# Shaping a minibinder for a spore coat protein U domain

The target is a spore coat protein U domain-containing protein from Enterobacterales, possibly just one domain of the full protein. Its binding site is mostly loops, offering aromatic and aliphatic side chains alongside exposed backbone.

Target sequence: MKKIITVATLCLLSFSSLAASSPVSVSVSPGSYSHYSSIRITSKVDSVVIKQLIVNRGNCQDAEFASPWKPVRLGFGGAVSHEFTGKGLMVPCNVLEVVVQTSEGAWQFDFDS

Starting binder, 71 residues: SEAKRMLLRMMNVKERLLALKGRKGSREFEEARREMEEILEEIRRNPERYAIYSLIFAAILRFVEEEVLNA

Here is the predicted structure of the unmutated complex.
Amino acid sequence: MKKIITVATLCLLSFSSLAASSPVSVSVSPGSYSHYSSIRITSKVDSVVIKQLIVNRGNCQDAEFASPWKPVRLGFGGAVSHEFTGKGLMVPCNVLEVVVQTSEGAWQFDFDS
Amino acid sequence: SEAKRMLLRMMNVKERLLALKGRKGSREFEEARREMEEILEEIRRNPERYAIYSLIFAAILRFVEEEVLNA
Repeated sequence: MKKIITVATLCLLSFSSLAASSPVSVSVSPGSYSHYSSIRITSKVDSVVIKQLIVNRGNCQDAEFASPWKPVRLGFGGAVSHEFTGKGLMVPCNVLEVVVQTSEGAWQFDFDS
Repeated sequence: SEAKRMLLRMMNVKERLLALKGRKGSREFEEARREMEEILEEIRRNPERYAIYSLIFAAILRFVEEEVLNA
């Protein structure tokens, strides 16, 4: 009885330390051109820094020469959008995975093709 | 400067692509296309290095896409 209770307590503590929810939400929409995708990051917390986006494991690249990605701090409900393109000329970025590197850790979001 | 050399390189490749737009299947066109893809990758990997010409690079890319590749 006492030994079983000790093991259960340890398992619950371990699970609780792994149960973190994302500080942001991510949506994908058509970009300015047919081969672009627009990725929007919205903060679900009072303050978070969005450091970097990794799209399709690097197979989509930053499409905005005039405004390349820069880290940005978002407040609750604050959002930022950025456009991505496939590698090459006129290669589409069909977003399947976005990794958002934040001040609260890295968070992965998966999308249907 | 390295940024100016890249701009001149990109302008040269743009003119080659434009001259070859009637022959998009040719080896010469594909070589120019590949060179442009290398230039774009370098600029995208190193945005701070090339920032002084970022608007010009965007305009060259738009021209190639609209006037050469979509034409």

Every structure and binding effect described here is predicted by computer, not measured.

The binder starts with helices 2 and 3 facing the target. Its L40, I43, R44, S54, F57 and L61 gather around target F65, while its R33, M36, E37 and L69 meet the target's G88–L89–M90 loop. Binder R62 and E65 reach an aromatic patch formed by target Y33, H35 and Y36. Each step mutates the current lead, the best binder so far, and is compared with it.

## 1. L40→Y

What happens when L40, on helix 2, becomes tyrosine? The result is a large predicted loss. The leucine rests against target F65 and L89, whereas the variant cannot be placed reliably on the target. A bulky, polar-tipped ring probably does not fit there.

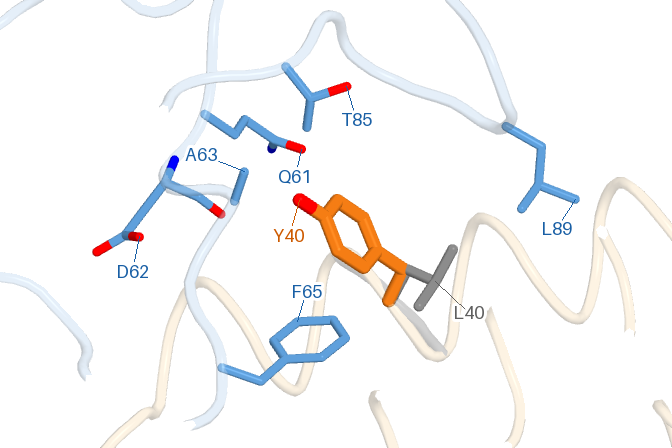
L40→Y laid onto the earlier pose, with the old side chain gray, the new one orange and target residues, including F65 and L89, blue. The close-ups each come from a single predicted structure, whose polar contacts are dashed; the text counts only contacts that most of the models share.

## 2. R62→K

How does lysine compare with R62 on helix 3? Predicted binding is weaker. Both touch target Y33, but only arginine hydrogen-bonds to target Y36. The charge is unchanged, so arginine's longer reach and branched tip may make the difference.

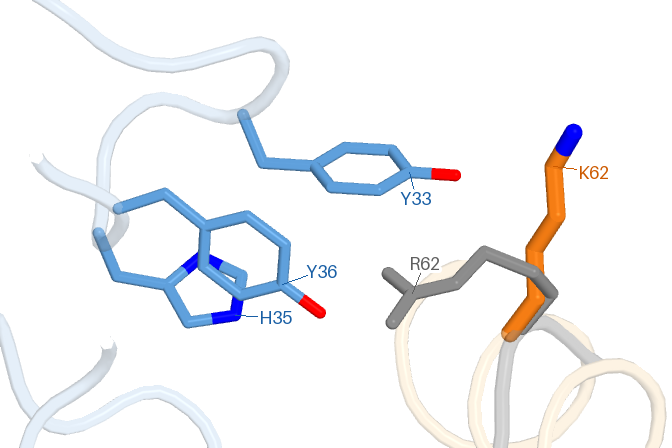
R62→K beside target Y33, H35 and Y36.

## 3. M36→F and R44→K

What do M36→F and R44→K do together on helix 2? They are predicted to be damaging. Phenylalanine keeps methionine's contact with target L89. Lysine still lies against target Q61 and F65 but lacks arginine's hydrogen bond to the target D62 backbone. That bond is a plausible cause, although neither mutation is tested alone.

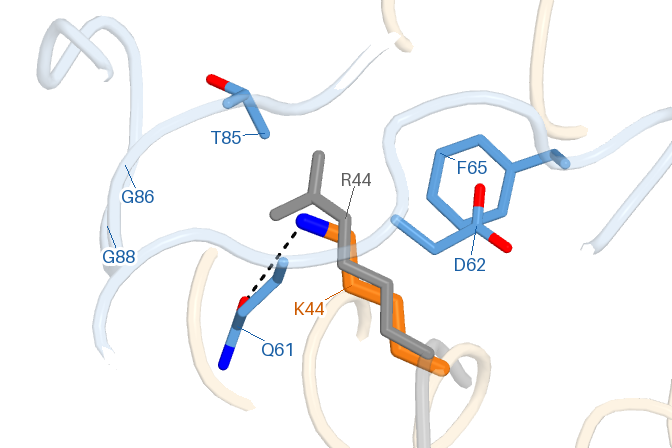
R44→K beside target Q61, D62 and F65.

## 4. L40→Y and A58→V

What if L40→Y is paired with A58→V on helix 3? Predicted binding is far weaker. Binder A58 only grazes target F65 in the lead, and the variant has no dependable bound arrangement. Step 1 suggests that the tyrosine is enough to explain this, so little can be said about the valine.

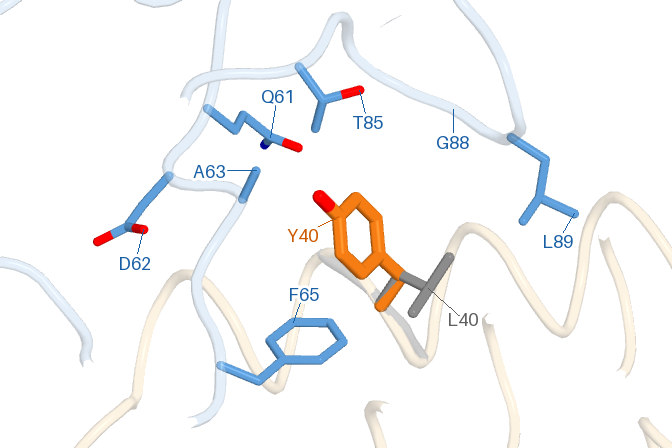
L40→Y laid onto the earlier pose, near target F65, G88 and L89.

## 5. L61→F

How does phenylalanine fare in place of L61 on helix 3? It is predicted to be severely damaging. Leucine contacts target F65, but with the mutation the binder's placement becomes uncertain. Aromatic rings can stack when space and angle allow, and here space may be lacking.

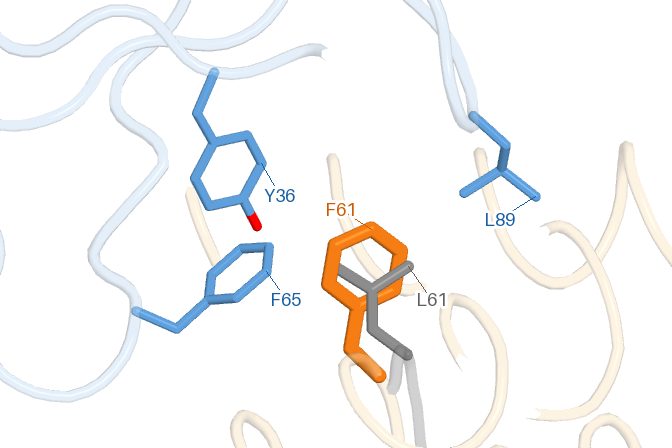
L61→F with target Y36, F65 and L89.

## 6. E65→K

What follows from reversing a charge on helix 3 with E65→K? A large predicted loss follows, leaving the starting design as the current lead. Glutamate hydrogen-bonds to target H35 and touches target M90, while the lysine variant finds no convincing fit. A positive charge may be poorly suited to this patch.

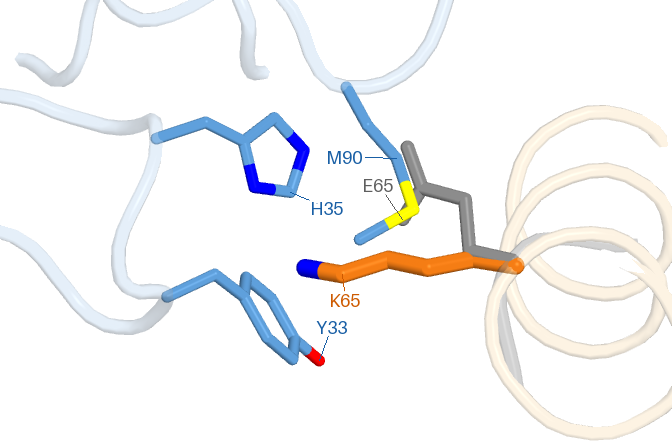
E65→K laid onto the earlier pose, near target Y33, H35 and M90.

## 7. E37→D and S54→A

What comes of trimming two side chains, with E37→D on helix 2 and S54→A on helix 3? The pair gives a predicted gain, and both are carried forward. Aspartate keeps the contact with target G88 and the hydrogen bond to the target L89 backbone. It no longer packs against L89, which binder V64 now touches. Alanine, like serine, meets target F65. A closer fit to the loop or a less polar neighbour for the ring could help, but the two effects cannot be separated.

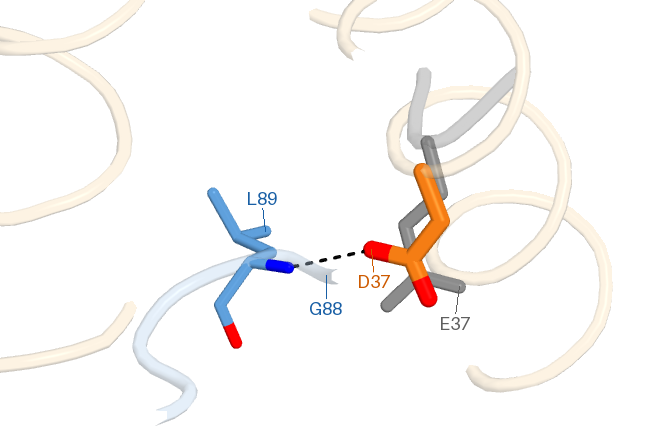
E37→D beside target G88 and L89.

## 8. R44→V

What does valine do in place of R44? It weakens predicted binding. Contacts with target Q61 and F65 survive, but valine's side chain cannot hydrogen-bond to the target D62 backbone. The same bond disappears in step 3, which strengthens the inference that it matters.

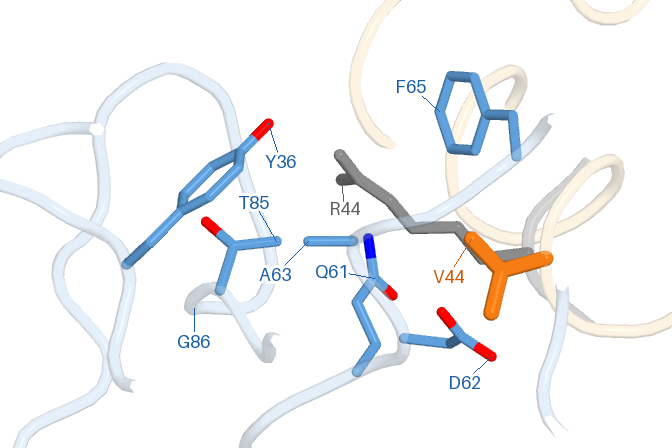
R44→V with target Q61, D62 and F65.

## 9. E65→M

How does the binder respond when E65 becomes methionine? Predicted binding is stronger, and this variant becomes the current lead. The hydrogen bond to target H35 goes, but methionine lies against target Y33 and Y36 as well as M90. A flexible, uncharged side chain seems to suit these rings better than glutamate or lysine.

Other shifts may contribute. Binder E41 and E66 gain hydrogen bonds to target Q61 and Y33, respectively, and binder L55 reaches target A66. Meanwhile, binder A54 and F57 ease away from target F65, and binder R62 from target Y33.

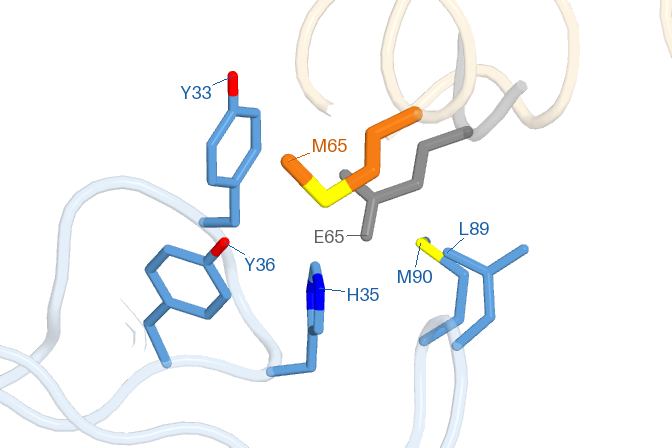
E65→M among target Y33, H35, Y36 and M90.

## 10. A51→S

What is the effect of A51→S in a binder loop? It is predicted to be tolerated, with essentially no change, and the lead keeps alanine. Neither residue makes lasting contact with the target, which probably explains why the hydroxyl matters so little.

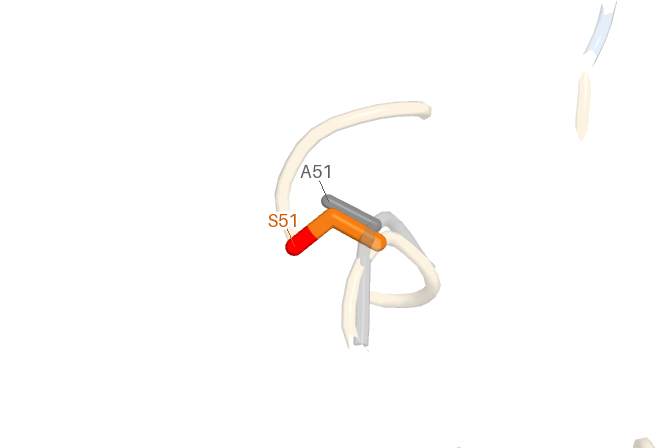
A51→S, with no target residue close enough to be drawn.

## 11. A58→M and L69→I

What happens with A58→M and L69→I, both on helix 3? Together they bring a large predicted loss. Methionine presses against target F65 and A66, which alanine only brushes, and isoleucine keeps leucine's contacts with target L89 and M90. Binder F57 regains target F65, but binder L55 leaves target A66 and binder R33 loses its bond to the target L89 backbone. Either the added bulk or the altered branching could be shifting the helices.

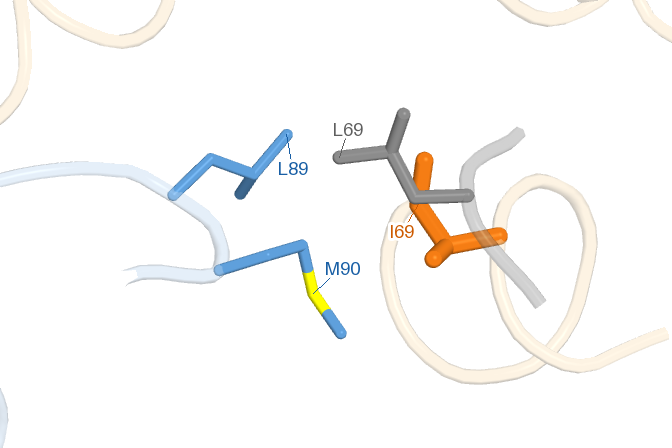
L69→I beside target L89 and M90.

## 12. I43→L

How does leucine compare with its isomer I43 on helix 2? Predicted binding is about the same, and isoleucine stays. Both touch target F65, suggesting that this spot accepts either branching pattern.

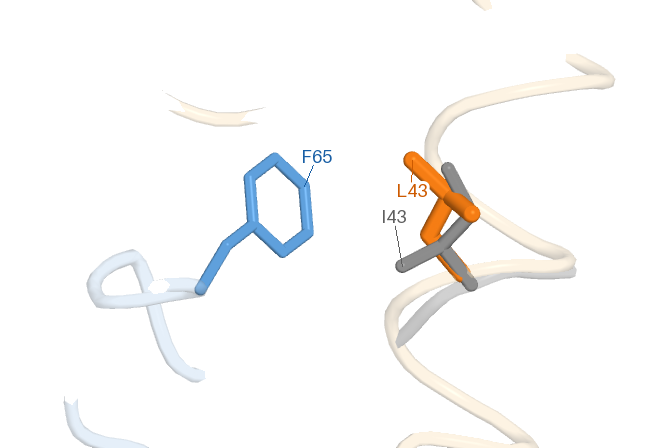
I43→L beside target F65.

## 13. A58→V and L61→V

What if A58 and L61 both become valine? The combination is predicted to be damaging. Binder V58 meets target F65 and A66 more fully than alanine does, and V61 retains the F65 contact. Elsewhere, binder A54 replaces L55 against target A66, binder M65 trades target Y36 for L89, and binder E41 loses its bond to target Q61. This rearrangement may be the cost, but it cannot be assigned to either valine.

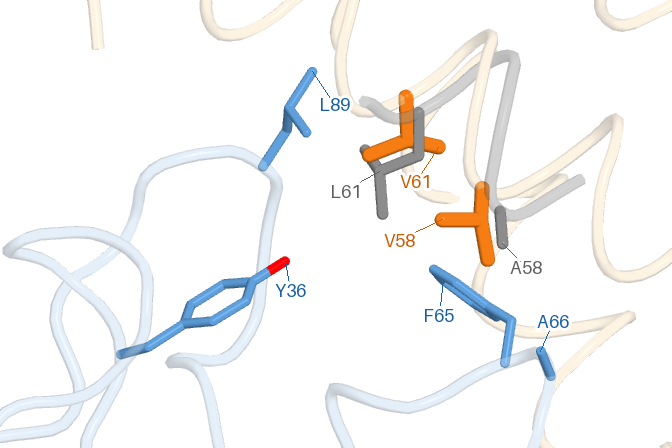
A58→V and L61→V with target Y36, F65, A66 and L89.

## 14. L61→I

What does moving a methyl branch, with L61→I, do? It gives a predicted gain and is carried forward. Unlike leucine, isoleucine has no persistent contact with target F65. However, binder A58 now settles against target F65 and A66, and binder R44 adds a hydrogen bond to target Q61. The benefit may be indirect, with isoleucine's shape letting its neighbours sit closer to the target.

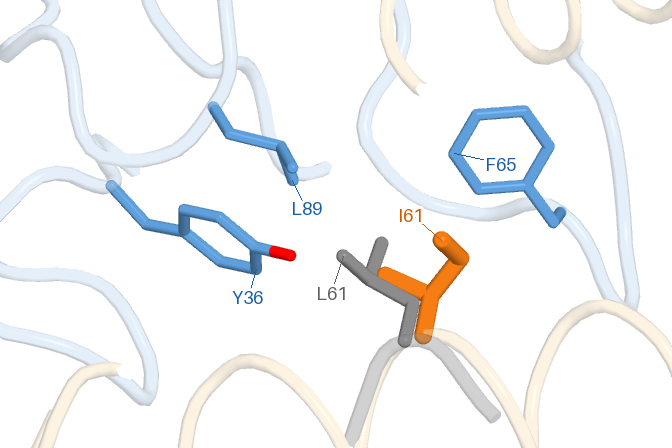
L61→I with target Y36, F65 and L89.

## 15. A54→V

How does valine fare in place of A54? Predicted binding is far weaker. Both residues only skim target F65 and A66, so the contacts do not explain the result. Valine's lower preference for helices is one possibility.

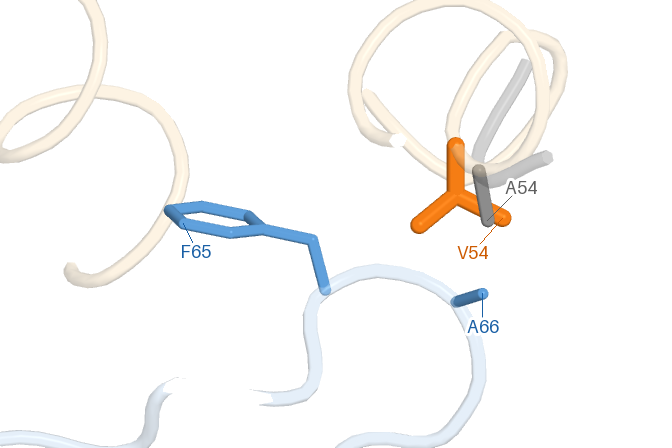
A54→V near target F65 and A66.

## 16. R33→F and N70→E

What results from R33→F on helix 2 with N70→E in the binder's tail? The predicted loss is large. Phenylalanine touches target M90 but gives up arginine's hydrogen bond to the target L89 backbone. Position 70 has no lasting target contact either way. Packing around target F65 and A66 also shifts, with binder A54, F57 and I61 gaining contacts while R44, L55 and A58 lose some. The missing bond is a likely contributor, though N70→E cannot be ruled out.

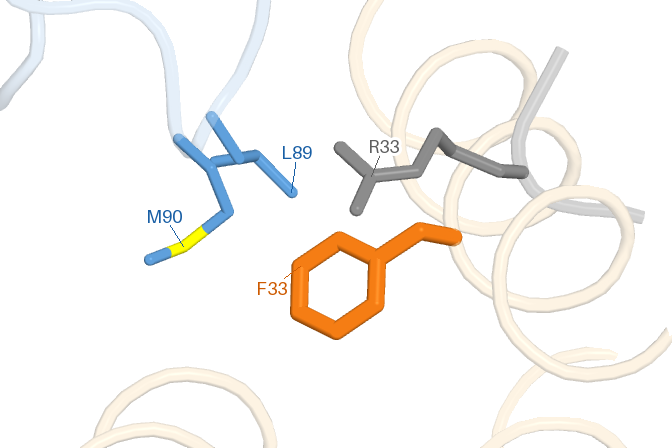
R33→F beside target L89 and M90.

## The resulting design

The best design comes from step 14 and carries E37→D, S54→A, L61→I and E65→M. Its predicted binding is far stronger than the starting design's, and its interface is modelled with confidence.

Final sequence: SEAKRMLLRMMNVKERLLALKGRKGSREFEEARREMDEILEEIRRNPERYAIYALIFAAIIRFVMEEVLNA

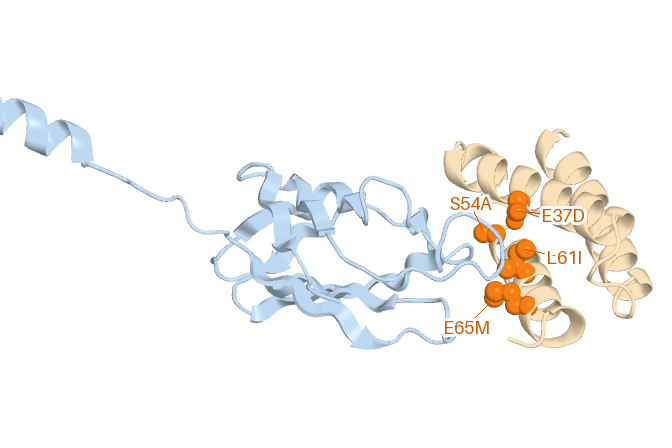
The final complex, with the target pale blue, the binder pale orange and side chains that differ from the start as orange spheres.

## What this target wants

Around target F65 and A66, the predictions favor aliphatic binder residues: L40, isoleucine or leucine at 43, L55 and a small A58, supported by A54 and I61. They also favor a flexible, nonpolar M65 against target Y33, Y36 and M90, with binder M36 and L69 covering target L89.

The favored polar residues supply hydrogen bonds: binder R33 and D37 to the target L89 backbone, R44 to target Q61 and the D62 backbone, and E66 to target Y33.

The predictions argue against tyrosine at binder position 40, phenylalanine at 61, lysine at 62 or 65, and valine at 44 or 54. Enlarging A58 or replacing R33 also looks risky, although that evidence comes only from paired mutations.